Engineer: The target is a glutaredoxin from unclassified Kyanoviridae: MKVFTVYSKNGCPYCTKVVSALQLAELQYVELKLDRDFDKNQFYADFGQGSTFPQVSVDGKTIGGCMETVKYLKENKLV

The starting nanobody, numbered sequentially along its chain, is: EVQLVESGGGLVQPGGSLRLSCAASGFYFYPAFMSWVRQAPGKGLEWVSYILHDSEYANYADSVKGRFTISRDNSKNTLYLQMNSLRAEDTASYYCARNKPGTGEPDVWGQGTLVTVSS

This is the structural model for those sequences.
């Protein structure tokens, strides 16, 4: 069973797009929010300085942002 | 400072049970992915169990599946390992680890807690 984790923030259109794609595909996901579940220091420590939102992981391993996630879904026949 | 502190190890008879705890501090626990890893005397590290952000998303090594349960209490920043139907081959030091979401590899380790299963 694949579980997606979306590292997100408010006011982020690509974050909204990723979550919508996962919802439409009826996949299991958790959306974590900046300043609710983590801060920028932890975000940059986990993903690298200069990283942007969203960051998405599958079963604990990062696959990338919105475009990488959509590509992942297509390549793995999850959509 | 980032810290993981295990407890709950001890001597137990075959068929018995133990519950290990791991107290976490110095980082945001809820987004962190956590694991238990064990090392039998004179052997290498063996991955035991992995848990994502809550207890519904757990995986186990075949050697412990059905006998061990990983869980977490995010309000207490604590990871647990419930070990049932213990066997002599489960004798090991058990380590709590935090897994980095980028690589999936452990980046923070506890000191370990010794579990001895002996008749």
């Amino acid at each position: 069973m694949k579980v997606f984790t979306v590292y997100s923030k408010n006011g982020c259109p690509y974050c909204t797009k990723v979550v919508s794609a996962l919802q439409l595909a009826e996949l299991q996901y958790v959306e974590l929010k900046l300043d609710r579940d983590f801060d920028k220091n932890q975000f940059y420590a986990d993903f690298g300085q200069g990283s942007t939102f969203p960051q998405v992981s599958v079963d604990g391993k990062t696959i990338g942002g919105c475009m990488e996630t959509v590509k992942y879904l297509k390549e793995n026949k999850l959509v | 400072e980032v810290q993981l502190v295990e407890s709950g190890g001890g001597l137990v008879q075959p068929g018995g049970s133990l519950r290990l705890s791991c107290a976490a501090s110095g980082f945001y626990f809820y987004p962190a992915f956590m694991s238990w890893v064990r090392q039998a005397p004179g052997k290498g590290l063996e991955w035991v169990s992995y848990i994502l952000h809550d207890s519904e998303y757990a995986n186990y090594a075949d050697s412990v599946k059905g006998r061990f349960t990983i869980s977490r209490d995010n309000s207490k920043n604590t990871l647990y390992l419930q070990m049932n139907s213990l066997r002599a081959e489960d004798t090991a030091s058990y380590y709590c680890a935090r897994n980095k979401p980028g690589t999936g590899e452990p980046d923070v380790w506890g000191q370990g807690t010794l579990v001895t299963v002996s008749s």

How does it sit?

Analyst: All structures and binding effects here are computed, not measured, and may be mistaken. In CDR1, Y28 lies against target D37, F38, D39 and Q42, and Y30 against target L32 and D37. CDR2 covers target V3, V30 and D59, while the CDR3 backbone hydrogen-bonds to target T62.

Engineer: Binder K100 touches target D46, P101 meets target D46, F47 and T62, and G102 grazes that patch. Do K100->R, P101->A and G102->S favour binding or disfavour it?

Analyst: They favour it in the prediction, giving a new working design. R100 and S102 hydrogen-bond to the target backbone at A45 and D46 respectively, while A101 keeps the T62 bonds. The added bonds may help, though no single change can be credited.

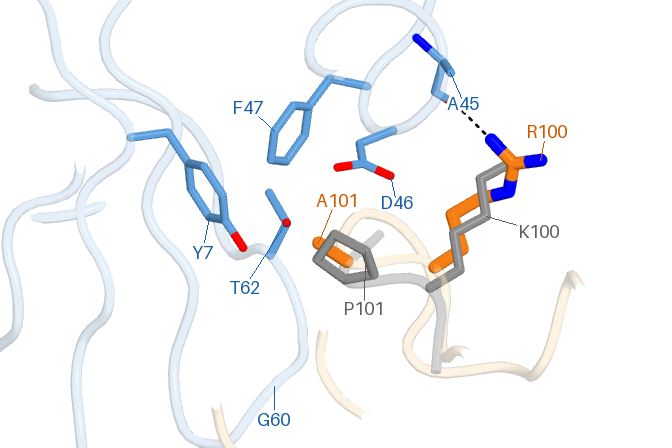
P101->A and K100->R near target A45, D46, F47 and T62, with old side chains gray, new ones orange and target residues blue. Dashes in these pictures mark polar contacts in a single prediction; the discussion ignores those that don't recur across predictions.

Engineer: Binder F27 brushes target Q42, Y28 covers the D37 patch, and G104 skims target G60. True or false: F27->N, Y28->K and G104->S would boost predicted affinity.

Analyst: False; predicted affinity falls sharply, and no reliable pose emerges. Losing two aromatic rings may undermine CDR1.

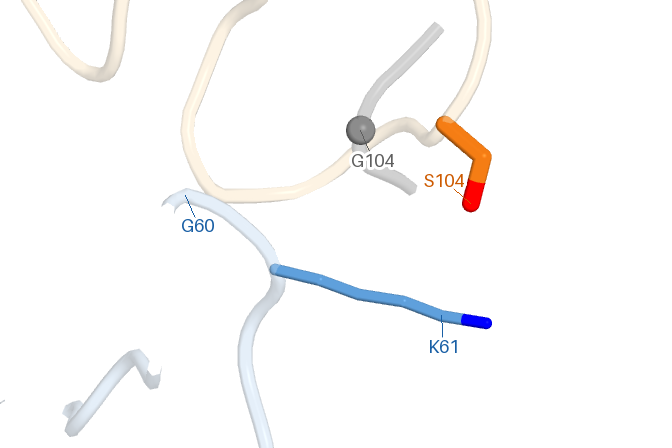
G104->S overlaid on the earlier pose, beside target G60 and K61.

Engineer: Binder P31's backbone bonds to target Y7, and Y57 rests on target V3. Would you say Y28->K, P31->L and Y57->L push affinity up or down?

Analyst: Far down, as modelled, with no dependable placement. Y28's broad contact is again a suspect, but the changes cannot be separated.

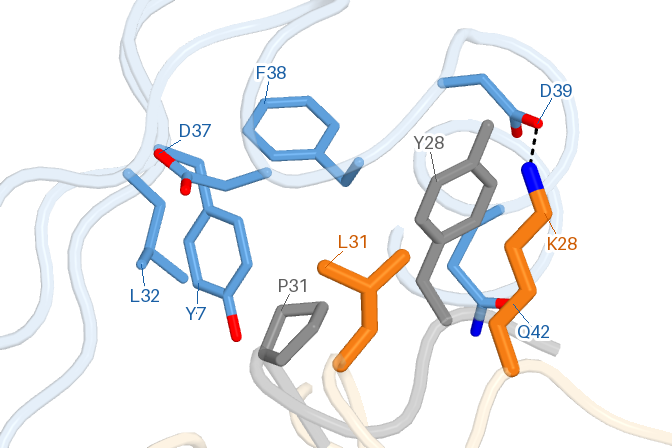
Y28->K and P31->L with target Y7, D37, F38 and Q42.

Engineer: Binder F33 contacts target T5 and G60, while E56 and N99 have no steady partner. Do F33->I, E56->N and N99->L favour binding or disfavour it?

Analyst: Neither, the prediction suggests, so they are not kept. I33 retains only target G60. Binder Y50 and S102 gain bonds to the target backbone while P31 and A101 each lose a hydrogen bond, perhaps an even trade.

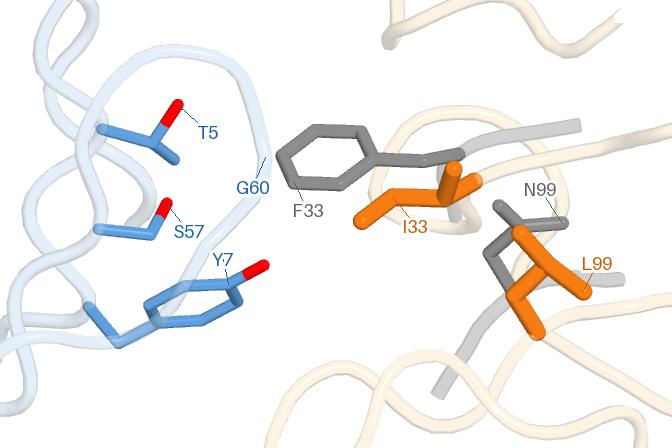
F33->I and N99->L with target T5, Y7, S57 and G60.

Engineer: Binder L52 sits against target V3 and D59. True or false: L52->R would raise predicted affinity.

Analyst: False; computed affinity drops steeply, leaving no trustworthy pose. Despite the target's nearby acid, this spot seems to suit a compact hydrophobic residue over a long, charged one.

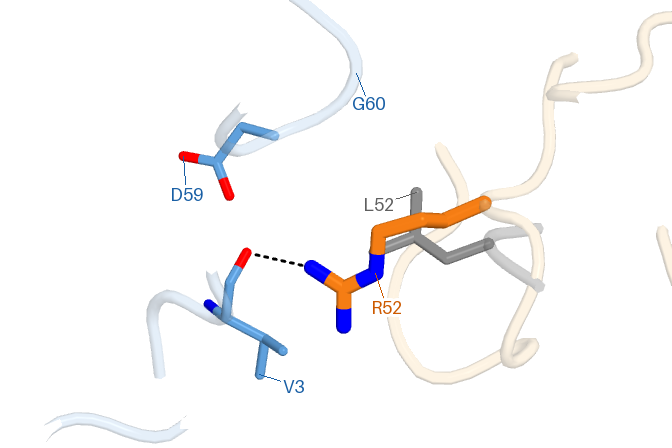
L52->R with target V3, D59 and G60.

Engineer: Binder A101 touches target F47 and bonds through its backbone to target T62. What is your view of A101->T: affinity up or down?

Analyst: Predicted to go far down, with no settled pose. Threonine branches next to the backbone and may crowd those hydrogen bonds.

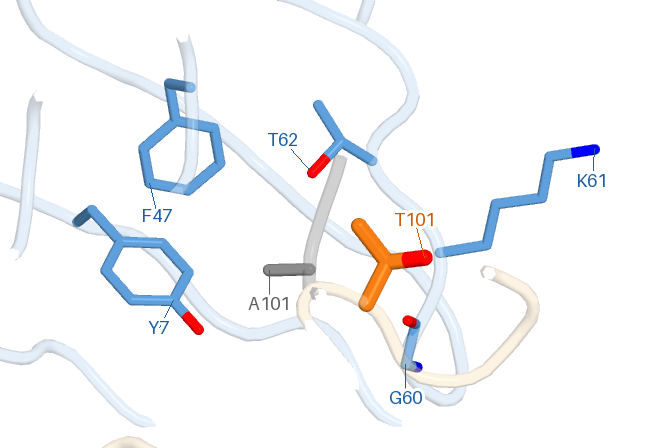
A101->T overlaid on the earlier pose, near target Y7, F47 and T62.

Engineer: Binder F27 only brushes target Q42. Does F27->E alone favour binding or disfavour it?

Analyst: It strongly disfavours predicted binding, and the placement becomes uncertain. So slight a contact does not explain that. The ring may support CDR1's shape, or glutamate may be repelled by the acidic target surface.

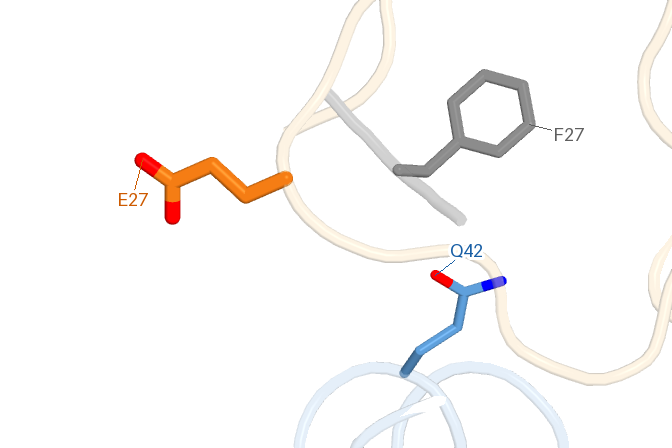
F27->E overlaid on the earlier pose, beside target Q42.

Engineer: Binder P31 has that backbone bond to target Y7. True or false: P31->I would improve predicted affinity.

Analyst: False; a large loss is expected, with no convincing pose. Proline restricts the backbone and probably holds this loop in shape.

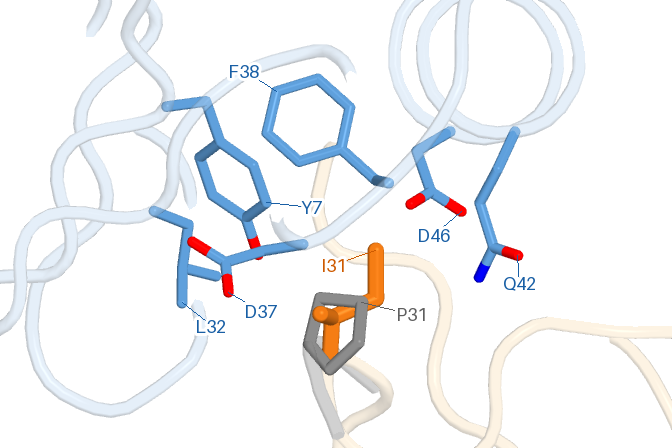
P31->I with target Y7, L32, D37 and F38.

Engineer: Binder Y28, Y57 and A101 meet the target around D37, V3 and F47 respectively. I'd welcome your opinion on whether Y28->Q, Y57->W and A101->L push affinity up or down.

Analyst: Down heavily in the prediction, without a reliable pose. All three loops change at contact points, so the cause is unresolved.

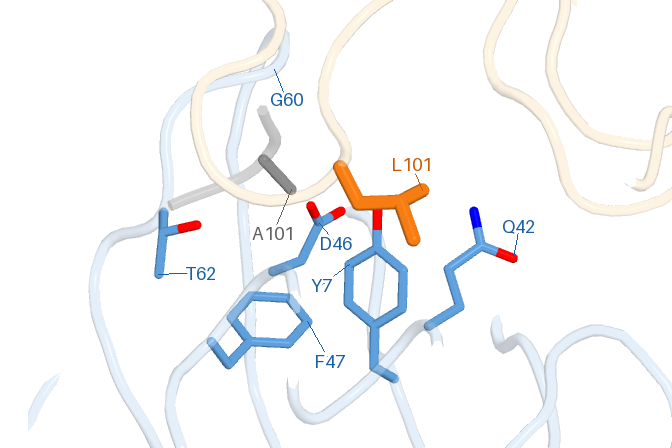
A101->L with target Y7, D46, F47 and T62.

Engineer: Returning to binder P31, bonded to target Y7, does P31->V favour binding or disfavour it?

Analyst: It greatly disfavours modelled binding, again leaving no clear placement. Valine is close to proline in size, which suggests the ring's constraint matters more than bulk.

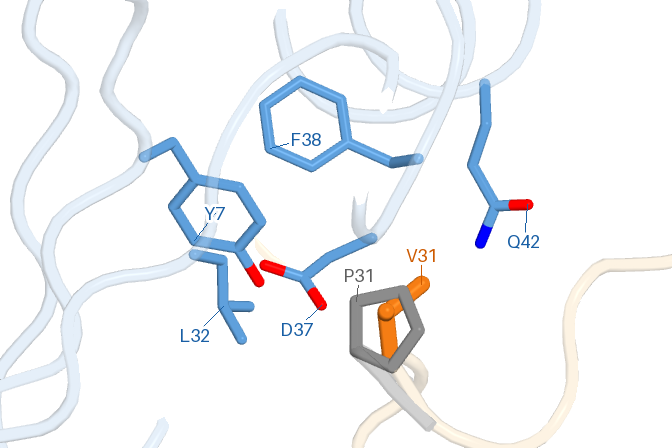
P31->V with target Y7, L32 and D37.

Engineer: Binder S102 bonds to target D46's backbone and touches F47. True or false: S102->L would boost predicted affinity.

Analyst: True, predicted affinity rises, and this becomes the working design. L102 lies against target F47 and T62 and bonds to T62 through its backbone, while binder A101 gains contact with target Y7. Leucine probably covers the F47 ring better than small, polar serine.

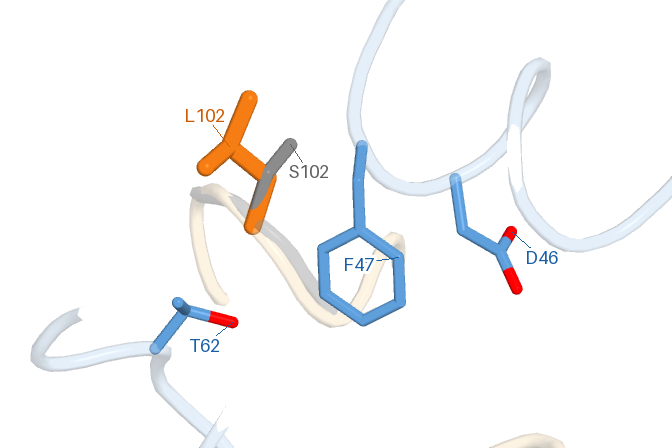
S102->L with target D46, F47 and T62.

Engineer: Binder Y28 covers the target's D37 patch, F33 meets target T5 and G60, and T103 grazes target K61. Do you expect Y28->V, F33->L and T103->N to move affinity up or down?

Analyst: Far down, by prediction, with no credible pose. Valine probably cannot span tyrosine's patch, though the other changes may contribute.

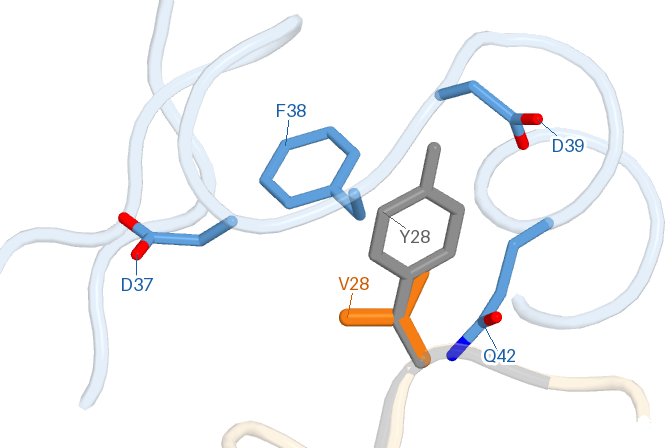
Y28->V overlaid on the earlier pose, with target D37, F38, D39 and Q42.

Engineer: Binder D54 has no lasting target contact. Does D54->N favour binding or disfavour it?

Analyst: Neither, it seems; predicted binding is about level, and the working design stays. N54 also finds no partner, which may be why removing the charge matters little.

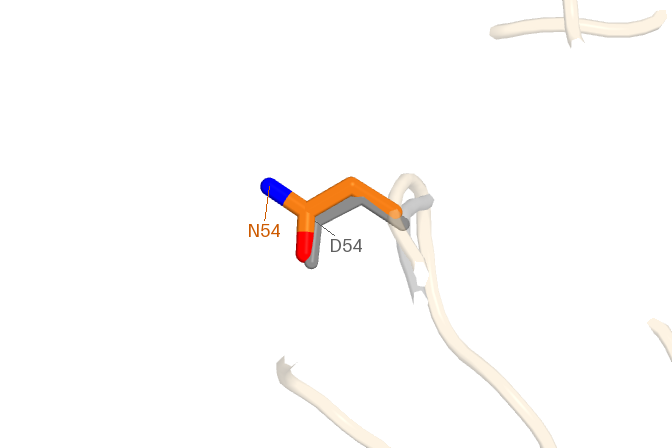
D54->N, with no target residue close enough to draw.

Engineer: Binder F33 touches target T5 and G60, S55 has no steady partner, and E56 skims target Q28. True or false: F33->I, S55->N and E56->D would lift predicted affinity.

Analyst: True, computed affinity goes up, and all three are carried forward. I33 touches target G60, while N55 and D56 make no steady contact. Binder A101 gains packing and a hydrogen bond with target D46, and P31 loses its bond to target Y7. The binder may settle differently, but no change is isolated, and F33->I also appears in the earlier neutral variant.

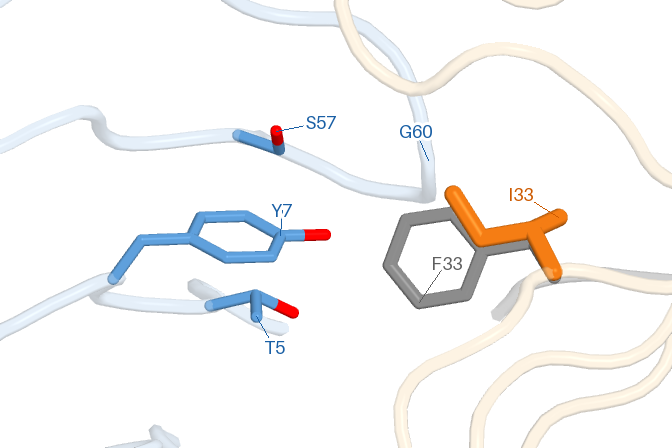
F33->I with target T5, Y7, S57 and G60.

Engineer: Binder N99 now just reaches target D46. In your opinion, does N99->L push affinity up or down?

Analyst: Up, as predicted, so it joins the working design. L99 still only grazes target D46. Binder L52 gains target G60, but R100 loses target D46 and A101 loses target Y7. These contacts do not explain the gain, and the earlier neutral variant containing L99 suggests context matters.

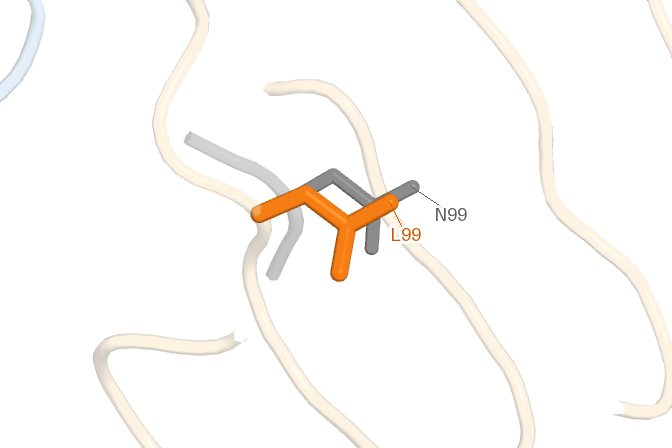
N99->L, with no target residue near enough to show.

Engineer: Binder R100 bonds to target A45, while A101 and L102 engage target D46, F47 and T62. Do R100->K, A101->L and L102->V favour binding or disfavour it?

Analyst: They disfavour it strongly in the model. L101 reaches target Y7, but K100 has no steady contact and V102 keeps only target F47. Binder D107 also comes near the like-charged target D46. Extra bulk at 101 may displace the loop.

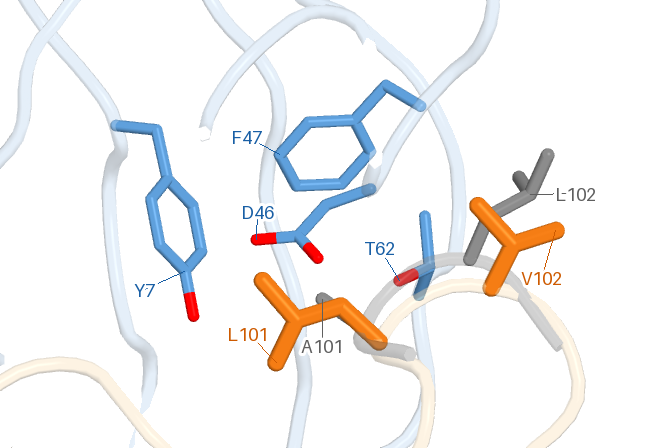
A101->L and L102->V with target Y7, D46, F47 and T62.

Engineer: Binder Y30 rests on target L32 and D37, R98 brushes target Q42, and A101 bonds to target D46 and T62. True or false: Y30->F, R98->H and A101->I would boost predicted affinity.

Analyst: False; predicted affinity falls a long way. F30 keeps its contacts, and H98 grazes target D46. I101 touches more of the target but loses its backbone bonds, and L102 loses its bond to target D46. Added packing apparently cannot replace them.

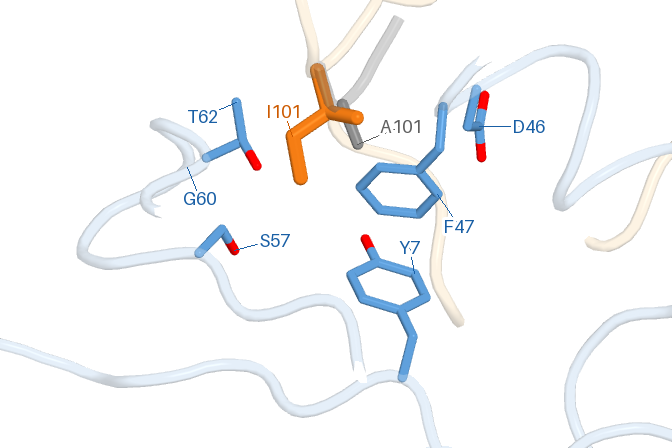
A101->I with target Y7, D46, F47, S57 and G60.

Engineer: Binder Y57 lies on target V3 and hydrogen-bonds to target Q28. Would you say Y57->N sends affinity up or down?

Analyst: Down sharply, as computed. N57 keeps target V3 but loses the Q28 bond, probably for lack of reach. Binder P31 and L52 also lose contact with target L32 and G60 respectively.

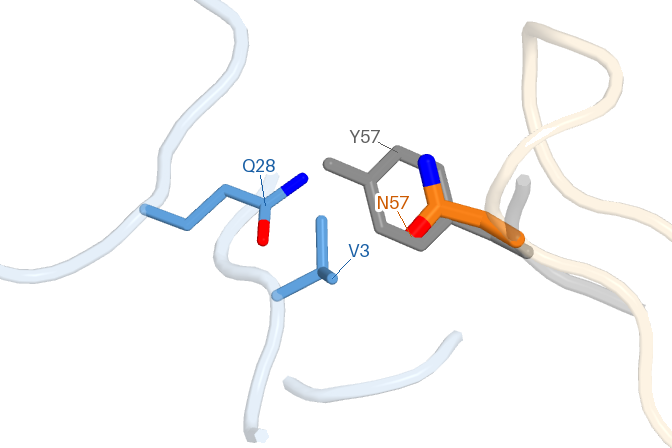
Y57->N with target V3 and Q28.

Engineer: Which design comes out best?

Analyst: The one carrying F33->I, S55->N, E56->D, N99->L, K100->R, P101->A and G102->L. It has a confidently modelled interface and is predicted to bind far better than the start: EVQLVESGGGLVQPGGSLRLSCAASGFYFYPAIMSWVRQAPGKGLEWVSYILHDNDYANYADSVKGRFTISRDNSKNTLYLQMNSLRAEDTASYYCARLRALTGEPDVWGQGTLVTVSS

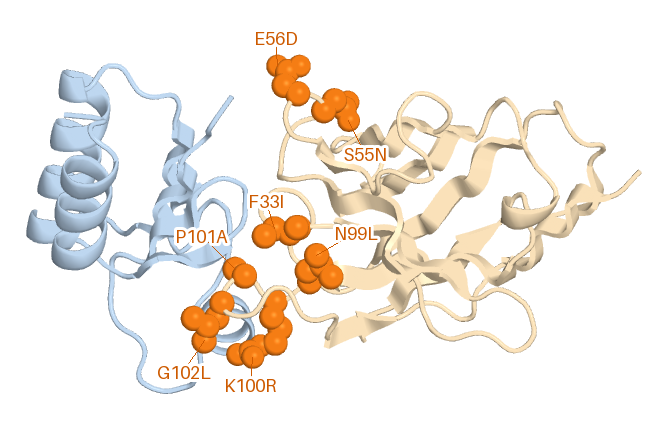
The final complex, with the target pale blue, the binder pale orange and side chains that differ from the start as orange spheres.

Engineer: What does this target want from a binder?

Analyst: The predictions favour a CDR3 whose backbone bonds to target D46 and T62, with small alanine at 101, leucine at 102 against target F47, and R100 reaching target A45. Leucine at 99 helps in this setting.

In CDR1 they favour F27, rigid P31 and aromatic residues at 28 and 30 over the target's D37 patch, although neither tyrosine is changed alone. In CDR2 they favour hydrophobic L52 against target D59 and G60, and Y57 spanning target V3 and Q28.

They argue against branched side chains at binder position 101, glutamate at 27, arginine at 52, replacing P31 and shortening Y57.